Editing an antibody against a Veillonella phage repressor

The target, a Veillonella phage repressor protein or one domain of it: MDVQALKAKILSCGYNIVEFSDRVGIDRSTFYRRLDKDGNNFTIEEALRIKAVLSLTDSEAYSIFLSK

The starting binder, an antibody Fv: VH: QVQLQESGPGLVKPSETLSLTCTVSGGSITESNNVWGWIRQPPGKGLEWIGSIYSNGRINYNPSLKSRVTISVDTSKNQFSLKMNSMTAADTAVYYCARRRFGVDPDSDNYYLLTPSYWGQGTLVTVSS VL: QSALTQPPSVSGAPGQRVAISCTGSSANIGAGYDVHWYQQLPRTAPKLLIYGNNKRPSGVPDRFSGSQSGTSASLVITGLQPEDEADYFCQSIEDNPYQYVFGTGTKVTVL

Predicted starting complex, target first:
């Protein structure tokens, strides 16, 4: 998945990583671990919460979570 | 091409309120993937972020300035504004409005890379009695 | 407040290499936030030079390069040209409280 694109989208919406993890309901240390593993360990539920909070289109979510 | 222009008074008395406006042309302030912000630079010194308006309508402020700063948007005029209360001599600076746009770099696999940041010309605001 | 430290000045002759350090902390660069670099020519607004640690916008020569490691970043200018004489600022984001943070600035002098 595209960790840099996810970070850029989070920041473009006015969140830092700490604030965003709280908003999506993912523990802060867990969120950092997800990012450190190239983001490949996000669950489907976590990805859907991220999509909702960032208002990602289906294309954007595909590009972030499901493409290489 | 998007252009940004600051307008407002060049002189403000101590304890009074600064009011600046940034007029955006060549594009709409409501376009997604844009971050609109205010940054200042005391003469001969570094840059200080004041605050930003984000694509989802969220506004973030520099914590050290937050108690006296308000940023607002007038979409009908394609403008965003800065008000800063209780001005002192330490607030003398060039004030810039700026845009950061998120886009895709065609030469990489990254979908949401940051692309050109645009700044206004800047306006000097002097705080003096 | 400033959170990123840069040397006040560096200098080099035309054609030489100069490097500008940007020292942050675990609360900004070390927390995984990207570093961006701006060039500011005299009496002008800053212009984006490097973004995302090491990427050049269109129109920026490849003699400018950026890197990041740990809590620090570096801007390198090879083949130094007279028009490179300017102020250079790094920029990142800081956790708790959220803020954009700029480097203290480095004046590059071409001898």
């Amino acid at each position: 998945m595209d960790v840099q694109a996810l970070k850029a989208k989070i920041l473009s919406c006015g969140y830092n990583i700490v604030e965003f993890s709280d908003r999506v309901g993912i523990d802060r240390s867990t969120f950092y671990r997800r990012l450190d593993k190239d983001g490949n360990n996000f669950t489907i539920e976590e990805a859907l919460r991220i999509k909702a909070v960032l208002s990602l289109t289906d294309s954007e979510a595909y590009s972030i979570f499901l493409s290489k | 091409q998007v252009q940004l222009q600051e307008s407002g008074p060049g002189l403000v008395k101590p304890s009074e309120t600064l009011s600046l406006t940034c007029t955006v042309s060549g594009g709409s302030i409501t376009e997604s993937n844009n971050v609109w912000g205010w940054i200042r630079q005391p003469p001969g010194k570094g840059l200080e972020w004041i605050g930003s308006i984000y694509s989802n309508g969220r506004i973030n402020y520099n914590p050290s300035l937050k108690s006296r700063v308000t940023i607002s948007v007038d979409t009908s005029k394609n403008q965003f504004s800065l008000k800063m209360n209780s001005m002192t001599a330490a607030d003398t600076a060039v004030y810039y409005c700026a845009r950061r746009r998120f886009g895709v770099d065609p030469d990489s696999d990254n979908y949401y890379l940051l692309t050109p940041s645009y700044w206004g010309q800047g306006t000097l605001v002097t705080v003096s009695s | 407040q400033s959170a990123l430290t840069q040397p006040p000045s560096v200098s080099g002759a035309p054609g030489q290499r100069v490097a500008i350090s940007c020292t942050g902390s675990s609360a900004n660069i070390g927390a995984g936030y990207d570093v961006h670099w701006y060039q500011q020519l005299p009496r002008t607004a800053p212009k984006l030079l490097i973004y995302g640690n090491n990427k050049r916008p269109s129109g920026v020569p490849d003699r400018f390069s950026g890197s990041q490691s740990g809590t620090s970043a570096s801007l390198v200018i090879t083949g130094l040209q007279p028009e490179d004489e300017a102020d250079y600022f790094c920029q990142s984001i800081e956790d708790n409280p959220y803020q954009y943070v700029f480097g203290t600035g480095t004046k590059v002098t071409v001898l």

The site covers a helical stretch from Gln4 to Cys13, the loop from Gly14 to Asn16, and nearby helical residues including Glu19, Arg23, Glu60 and Ser63. H: and L: mark the binder's heavy and light chains, each numbered sequentially, and unprefixed residues belong to the target.

All structures and binding changes here come from a computer model, not from measurements. Each trial edits the template, the best design so far. The starting template has no reliable pose, so its contacts are unknown.

Trial 1. Is H:Tyr111Gly + H:Tyr112Arg + L:Asp95Ser, in CDR-H3 and CDR-L3, bad news for binding? Prediction: yes, binding weakens. The pose stays uncertain, and no single edit can be blamed.

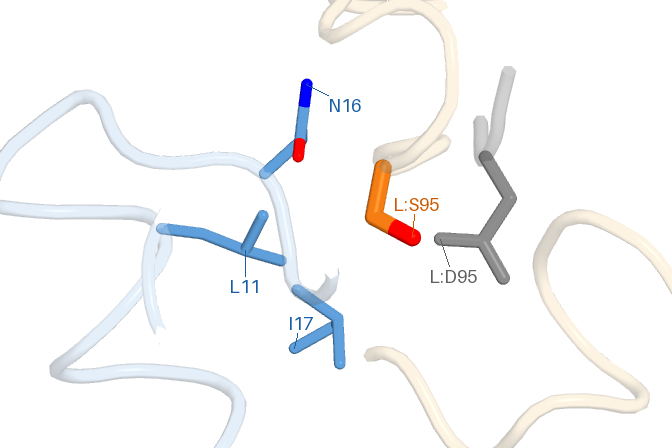
L:Asp95Ser near Leu11, Asn16 and Ile17, with the old binder laid onto the new pose (old side chain gray, new orange, target residues blue). Each close-up shows one of several predicted models, with close polar atoms joined by dashes; the text counts only contacts that most of the models share.

Trial 2. Does H:Tyr112Val + L:Asp34Ser + L:Asp95Tyr, in CDR-H3, CDR-L1 and CDR-L3, tighten or loosen the complex? Prediction: it loosens it. Two negative charges go, but without a dependable pose their role is unclear.

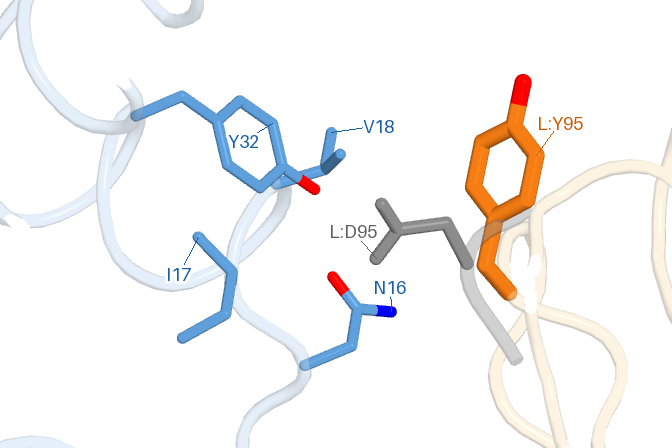
L:Asp95Tyr near Asn16, Ile17, Val18 and Tyr32.

Trial 3. H:Val35Thr swaps a methyl for a hydroxyl in CDR-H1. Which binds more tightly, variant or template? Prediction: they look about equivalent, and the template stays. The threonine only grazes Ser12.

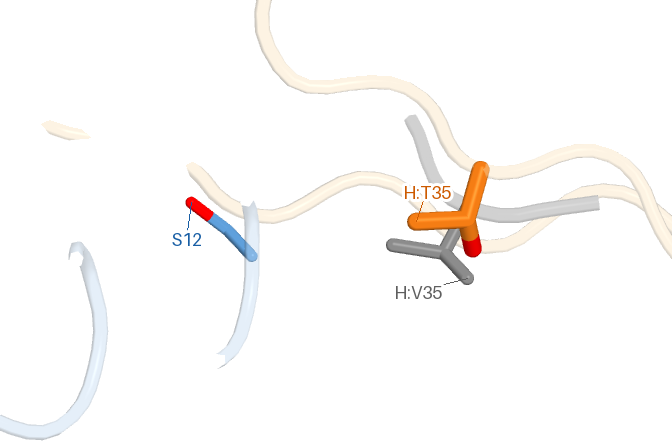
H:Val35Thr beside Ser12.

Trial 4. Would H:Tyr54Ile, in CDR-H2, hurt the binder's grip? Prediction: yes, it would weaken it. A branched aliphatic side chain replaces the aromatic ring, but no clear pose emerges to explain the loss.

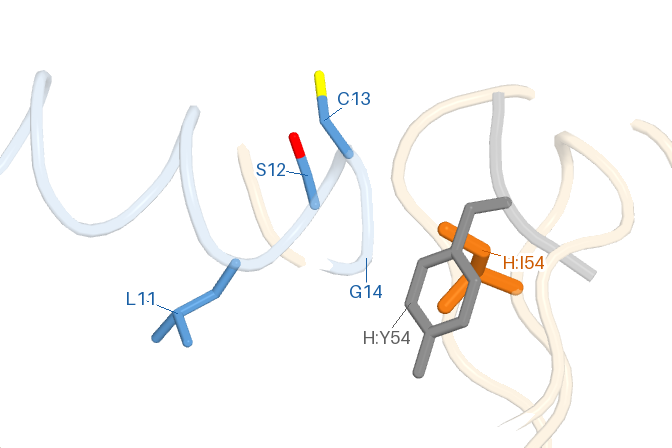
H:Tyr54Ile near Leu11, Ser12, Cys13 and Gly14.

Trial 5. Is H:Tyr54Arg + H:Tyr112Gln + L:Ala31Tyr, in CDR-H2, CDR-H3 and CDR-L1, bad news? Prediction: yes, binding falls, and the pose remains unsettled. Both replacements of H:Tyr54 accompany a loss, hinting that its ring is useful, though only isoleucine is tested alone.

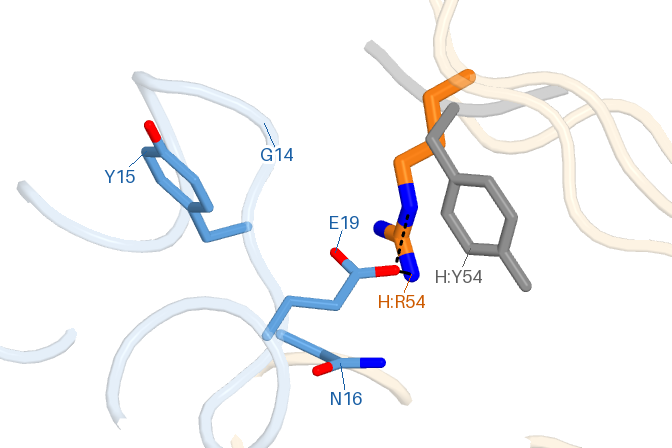
H:Tyr54Arg near Gly14, Tyr15, Asn16 and Glu19, with the old binder laid onto the new pose.

Trial 6. Does L:Ile93Val, which trims one carbon from CDR-L3, tighten or loosen the complex? Prediction: it tightens it, and the variant becomes the template. A pose now resolves, with L:Val93 against Leu11. The shorter hydrophobic side chain may let the loop sit closer to the helix.

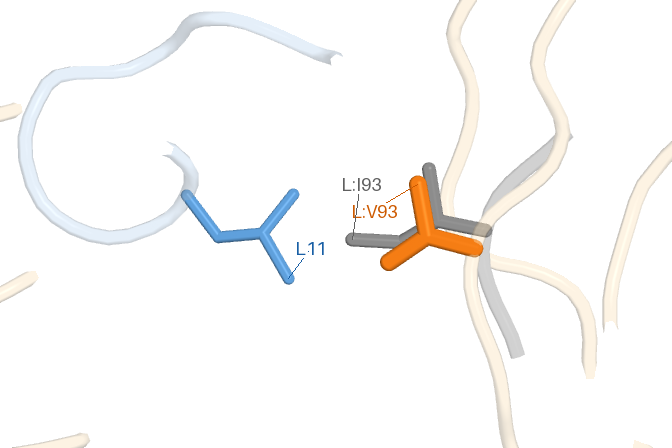
L:Ile93Val beside Leu11.

Trial 7. H:Phe102Leu replaces a CDR-H3 ring that rests on Ala8 and Ser12. Which binds more tightly, variant or template? Prediction: the template. The variant has no trustworthy pose. A flat ring may cover these small helix residues better than leucine does.

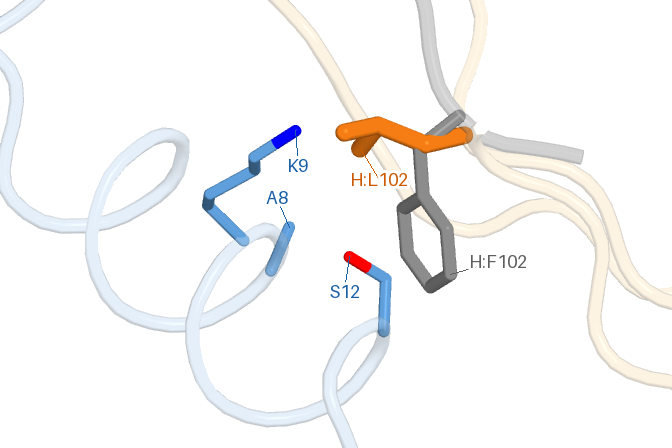
H:Phe102Leu near Ala8, Lys9 and Ser12.

Trial 8. H:Arg58, in CDR-H2, lies against Tyr15 and forms a salt bridge with Glu19, though close to the like charge of Arg23. H:Leu113, in CDR-H3, brushes Ala5, and L:Val93 meets Leu11. Would H:Arg58Ser + H:Leu113Ala + L:Val93Phe hurt the grip?

Prediction: yes, severely, and the pose becomes uncertain. Losing the salt bridge and crowding Leu11 are both plausible causes, but the trial cannot separate them.

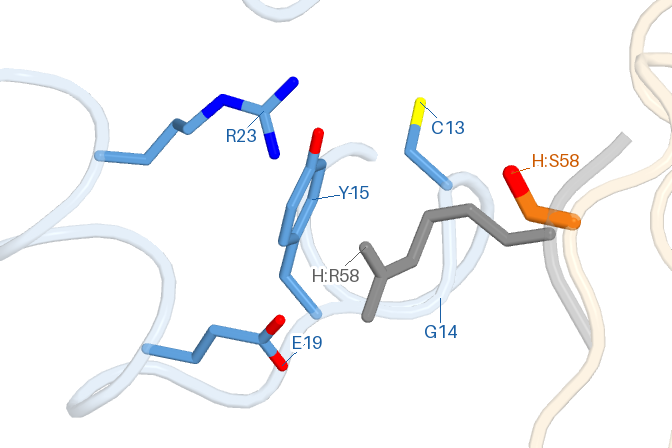
H:Arg58Ser near Cys13, Gly14, Tyr15, Glu19 and Arg23, with the variant laid onto the template's pose.

Trial 9. H:Tyr112 skims Asp2 and Ala5, H:Leu113 skims Ala5, and L:Tyr98, in CDR-L3, leans on Tyr15 and Asn16. Is H:Tyr112Asn + H:Leu113Tyr + L:Tyr98Val bad news?

Prediction: no, binding improves greatly, and all three edits enter the template. H:Asn112 makes a backbone hydrogen bond to Gln4 and sits against Ala5, H:Tyr113 packs on Gln4, and L:Val98 keeps the Asn16 contact. Elsewhere, H:Tyr111 gains a hydrogen bond to Ser63 and L:Asp95 settles against Asn16, while H:Phe102 leaves Ser12 and CDR-L1 loses contacts with Lys7 and Leu11. Firmer seating of CDR-H3 probably helps, but the credit belongs to the set.

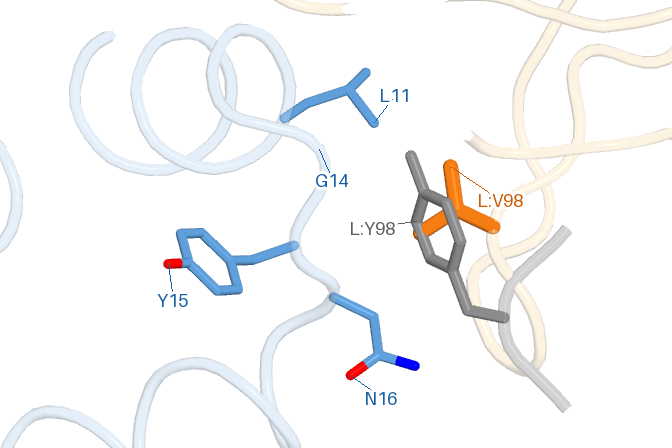
L:Tyr98Val near Leu11, Gly14, Tyr15 and Asn16.

Trial 10. H:Asp105, in CDR-H3, has no consistent target contact. Does H:Asp105Ile tighten or loosen the complex? Prediction: it loosens it greatly. Isoleucine reaches Ser59, but the H:Tyr111 bond to Ser63 disappears, as does the packing of H:Tyr113 on Gln4 and H:Leu114 on Ser12. The aspartate may support the loop's shape or suit a position facing water.

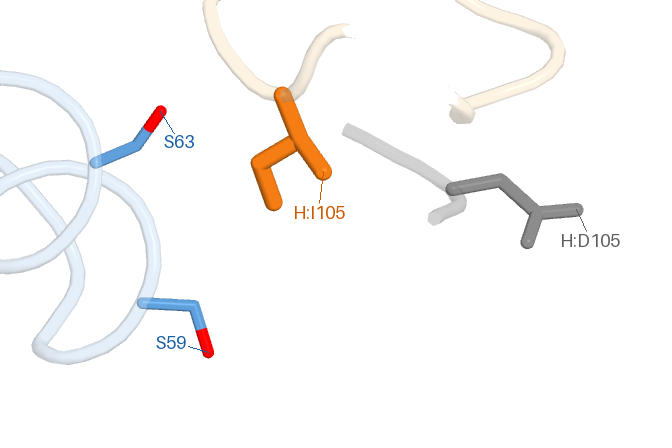
H:Asp105Ile near Ser59 and Ser63, with the old binder laid onto the new pose.

Trial 11. H:Val35 packs on Ser12, H:Phe102 covers Ala8 and Lys9, and H:Asp105 has no stable partner. Which binds more tightly, H:Val35Thr + H:Phe102Leu + H:Asp105Ile or the template?

Prediction: the template, by far. Threonine just brushes Ser12, leucine spans Ala8, Lys9 and Ser12, and isoleucine grazes Ser59 and Ser63. The hydrogen bonds from H:Tyr111 to Ser63 and L:Asp95 to Asn16 go, and L:Val93 leaves Leu11, suggesting a shift across both chains.

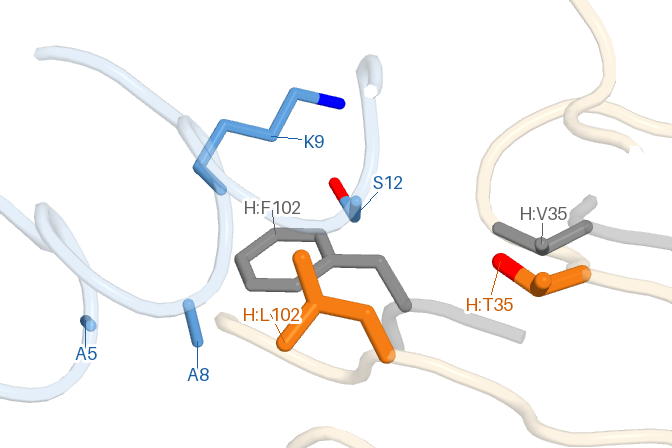
H:Phe102Leu and H:Val35Thr near Ala5, Ala8, Lys9 and Ser12.

Trial 12. Would H:Val35Thr alone, changing the side chain that rests on Ser12, hurt the grip? Prediction: yes, greatly. Threonine makes only glancing contact, and H:Tyr111 and H:Tyr113 lose their hold on Ser63 and Gln4. The same edit looks neutral in trial 3, so the methyl may matter only once there is a settled interface to disturb.

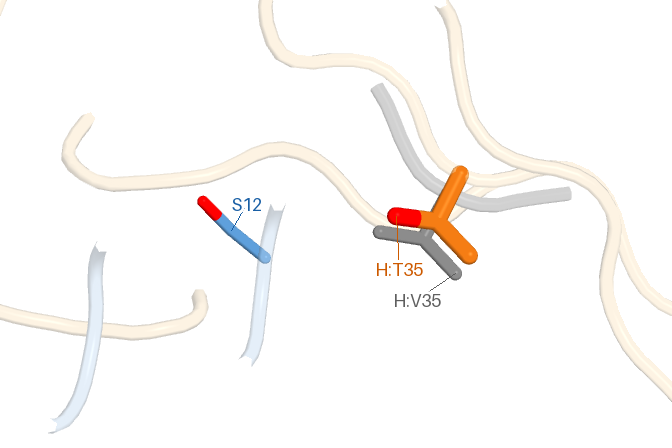
H:Val35Thr beside Ser12.

Trial 13. H:Pro106, in CDR-H3, makes no lasting target contact. Is H:Pro106Tyr bad news? Prediction: yes, binding weakens. The new ring meets Tyr62 and H:Val104 reaches Ser63, but H:Tyr111 loses its bond to Ser63 and H:Asn112 comes off Ala5. Proline's rigid backbone may help position the loop.

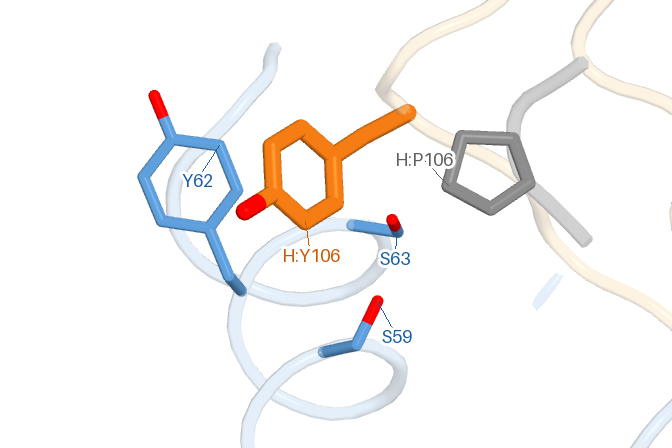
H:Pro106Tyr near Ser59, Tyr62 and Ser63, with the old binder laid onto the new pose.

Trial 14. Does H:Phe102Leu + H:Asp105Ile + H:Pro106Tyr, replacing the ring over Ala8 and Lys9 and two residues without steady partners, tighten or loosen the complex?

Prediction: it loosens it sharply. Leucine moves to Ser12, isoleucine finds no regular contact, and H:Tyr106 makes a backbone hydrogen bond to Ser63. That apparently cannot make up for H:Tyr111, H:Asn112 and H:Tyr113 losing their contacts with Ser63, Ala5 and Gln4, respectively.

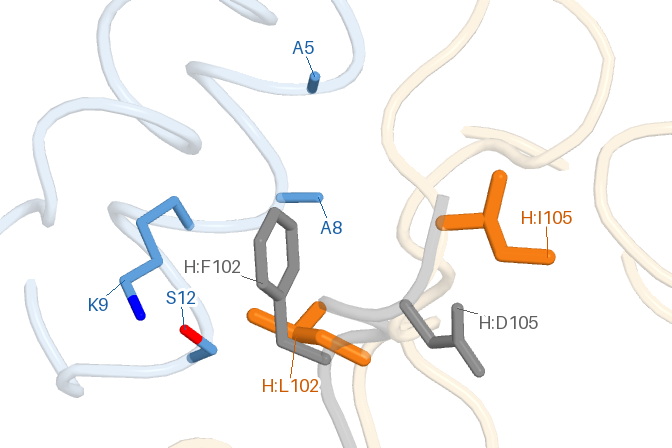
H:Phe102Leu and H:Asp105Ile, with target residues Ala5, Ala8, Lys9 and Ser12.

Trial 15. H:Val35Thr + H:Phe102Leu + H:Pro106Tyr changes the side chains on Ser12, Ala8 and Lys9, along with the loop's proline. Which binds more tightly, variant or template?

Prediction: the template, by a wide margin. Threonine skims Ser12, leucine lies on Lys9 and Ser12, and the tyrosine has no steady partner. H:Tyr111 loses its Ser63 bond, and both H:Tyr113 and L:Asp34 let go of Gln4, which may explain the drop.

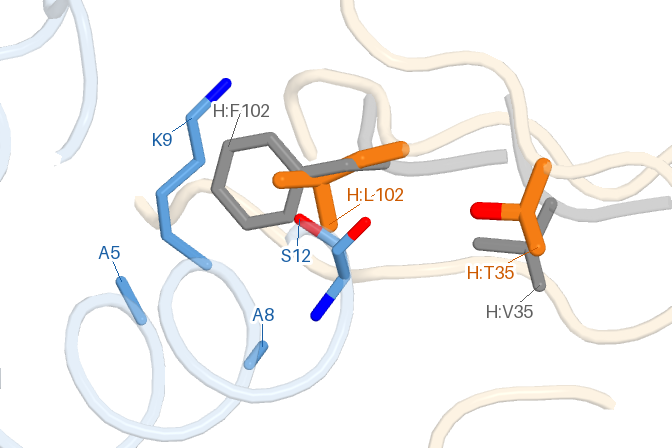
H:Phe102Leu and H:Val35Thr near Ala5, Ala8, Lys9 and Ser12.

Trial 16. Would H:Phe102Leu alone, removing the ring from Ala8 and Lys9, hurt the grip? Prediction: yes, greatly. Leucine keeps both contacts and adds Ser12, yet the H:Tyr111 bond to Ser63 and the H:Tyr113 packing on Gln4 vanish. Together with trial 7, this suggests that the ring's shape matters for seating CDR-H3.

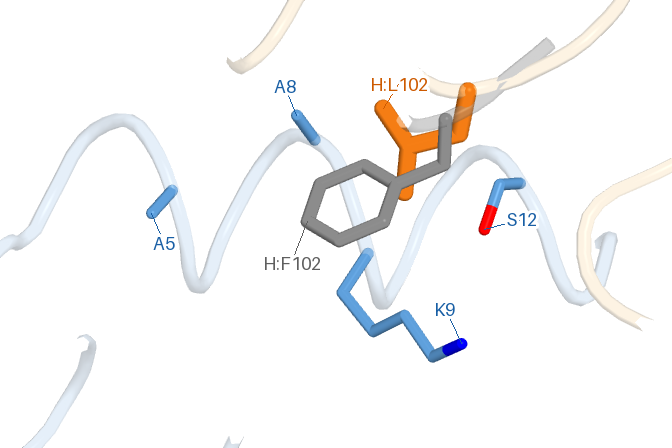
H:Phe102Leu near Ala5, Ala8, Lys9 and Ser12.

Trial 17. H:Gly103, in CDR-H3, has no regular contact with the target. Is H:Gly103Thr bad news? Prediction: yes, binding declines. Threonine finds no partner either. H:Val104 reaches Ser63, while H:Tyr111 and H:Tyr113 again lose their Ser63 and Gln4 contacts. The loop may need a bend that glycine allows and a branched residue resists.

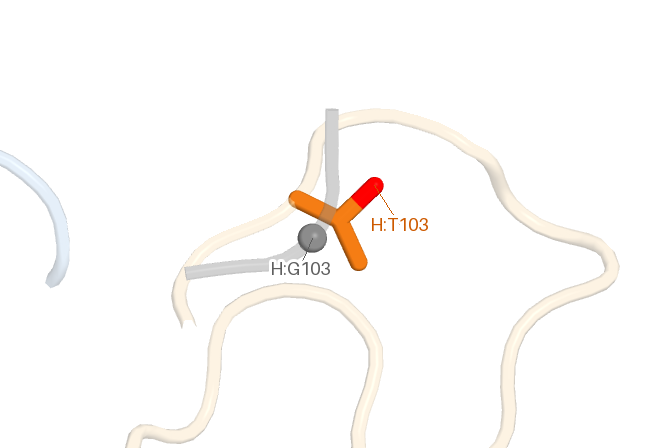
H:Gly103Thr, with no target residue close enough to be drawn.

The best design is the template from trial 9, carrying H:Tyr112Asn + H:Leu113Tyr + L:Ile93Val + L:Tyr98Val. It is predicted to bind far better than the start, though its modelled interface is only moderately certain.

Its sequence: VH: QVQLQESGPGLVKPSETLSLTCTVSGGSITESNNVWGWIRQPPGKGLEWIGSIYSNGRINYNPSLKSRVTISVDTSKNQFSLKMNSMTAADTAVYYCARRRFGVDPDSDNYNYLTPSYWGQGTLVTVSS VL: QSALTQPPSVSGAPGQRVAISCTGSSANIGAGYDVHWYQQLPRTAPKLLIYGNNKRPSGVPDRFSGSQSGTSASLVITGLQPEDEADYFCQSVEDNPVQYVFGTGTKVTVL

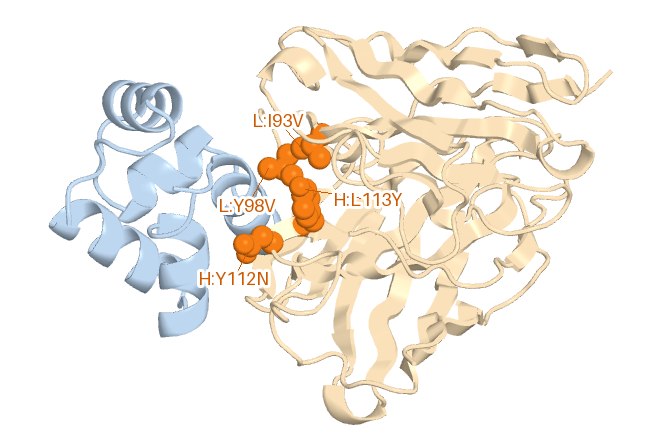
The whole final complex, target pale blue and binder pale orange, with side chains that differ from the start as orange spheres.

So what does this target want? Along the helix face from Ala8 to Ser12, the predictions favor well-fitted nonpolar side chains: an aromatic ring at H:102 and valines at H:35 and L:93, with H:Leu114 alongside. They also favor keeping the H:Tyr54 ring, which covers Ser12 through Gly14.

Around that patch, the favored design supplies polar partners. H:Arg58 pairs with Glu19, H:Tyr111 bonds to Ser63, and H:Asn33 bonds to Lys9. Gln4 is held by L:Asp34, the H:Asn112 backbone and the H:Tyr113 ring, while L:Asp95 and the small L:Val98 meet Asn16. None of these is tested alone, so their individual worth is less certain.

The predictions argue against threonine at H:35, leucine at H:102, and bulkier side chains in place of H:Gly103, H:Asp105 or H:Pro106, even though those three make no steady target contact. Every edit to the final template costs the bond between H:Tyr111 and Ser63, and most also pull H:Tyr113 off Gln4. The predictions favor preserving that CDR-H3 arrangement over reaching for new contacts.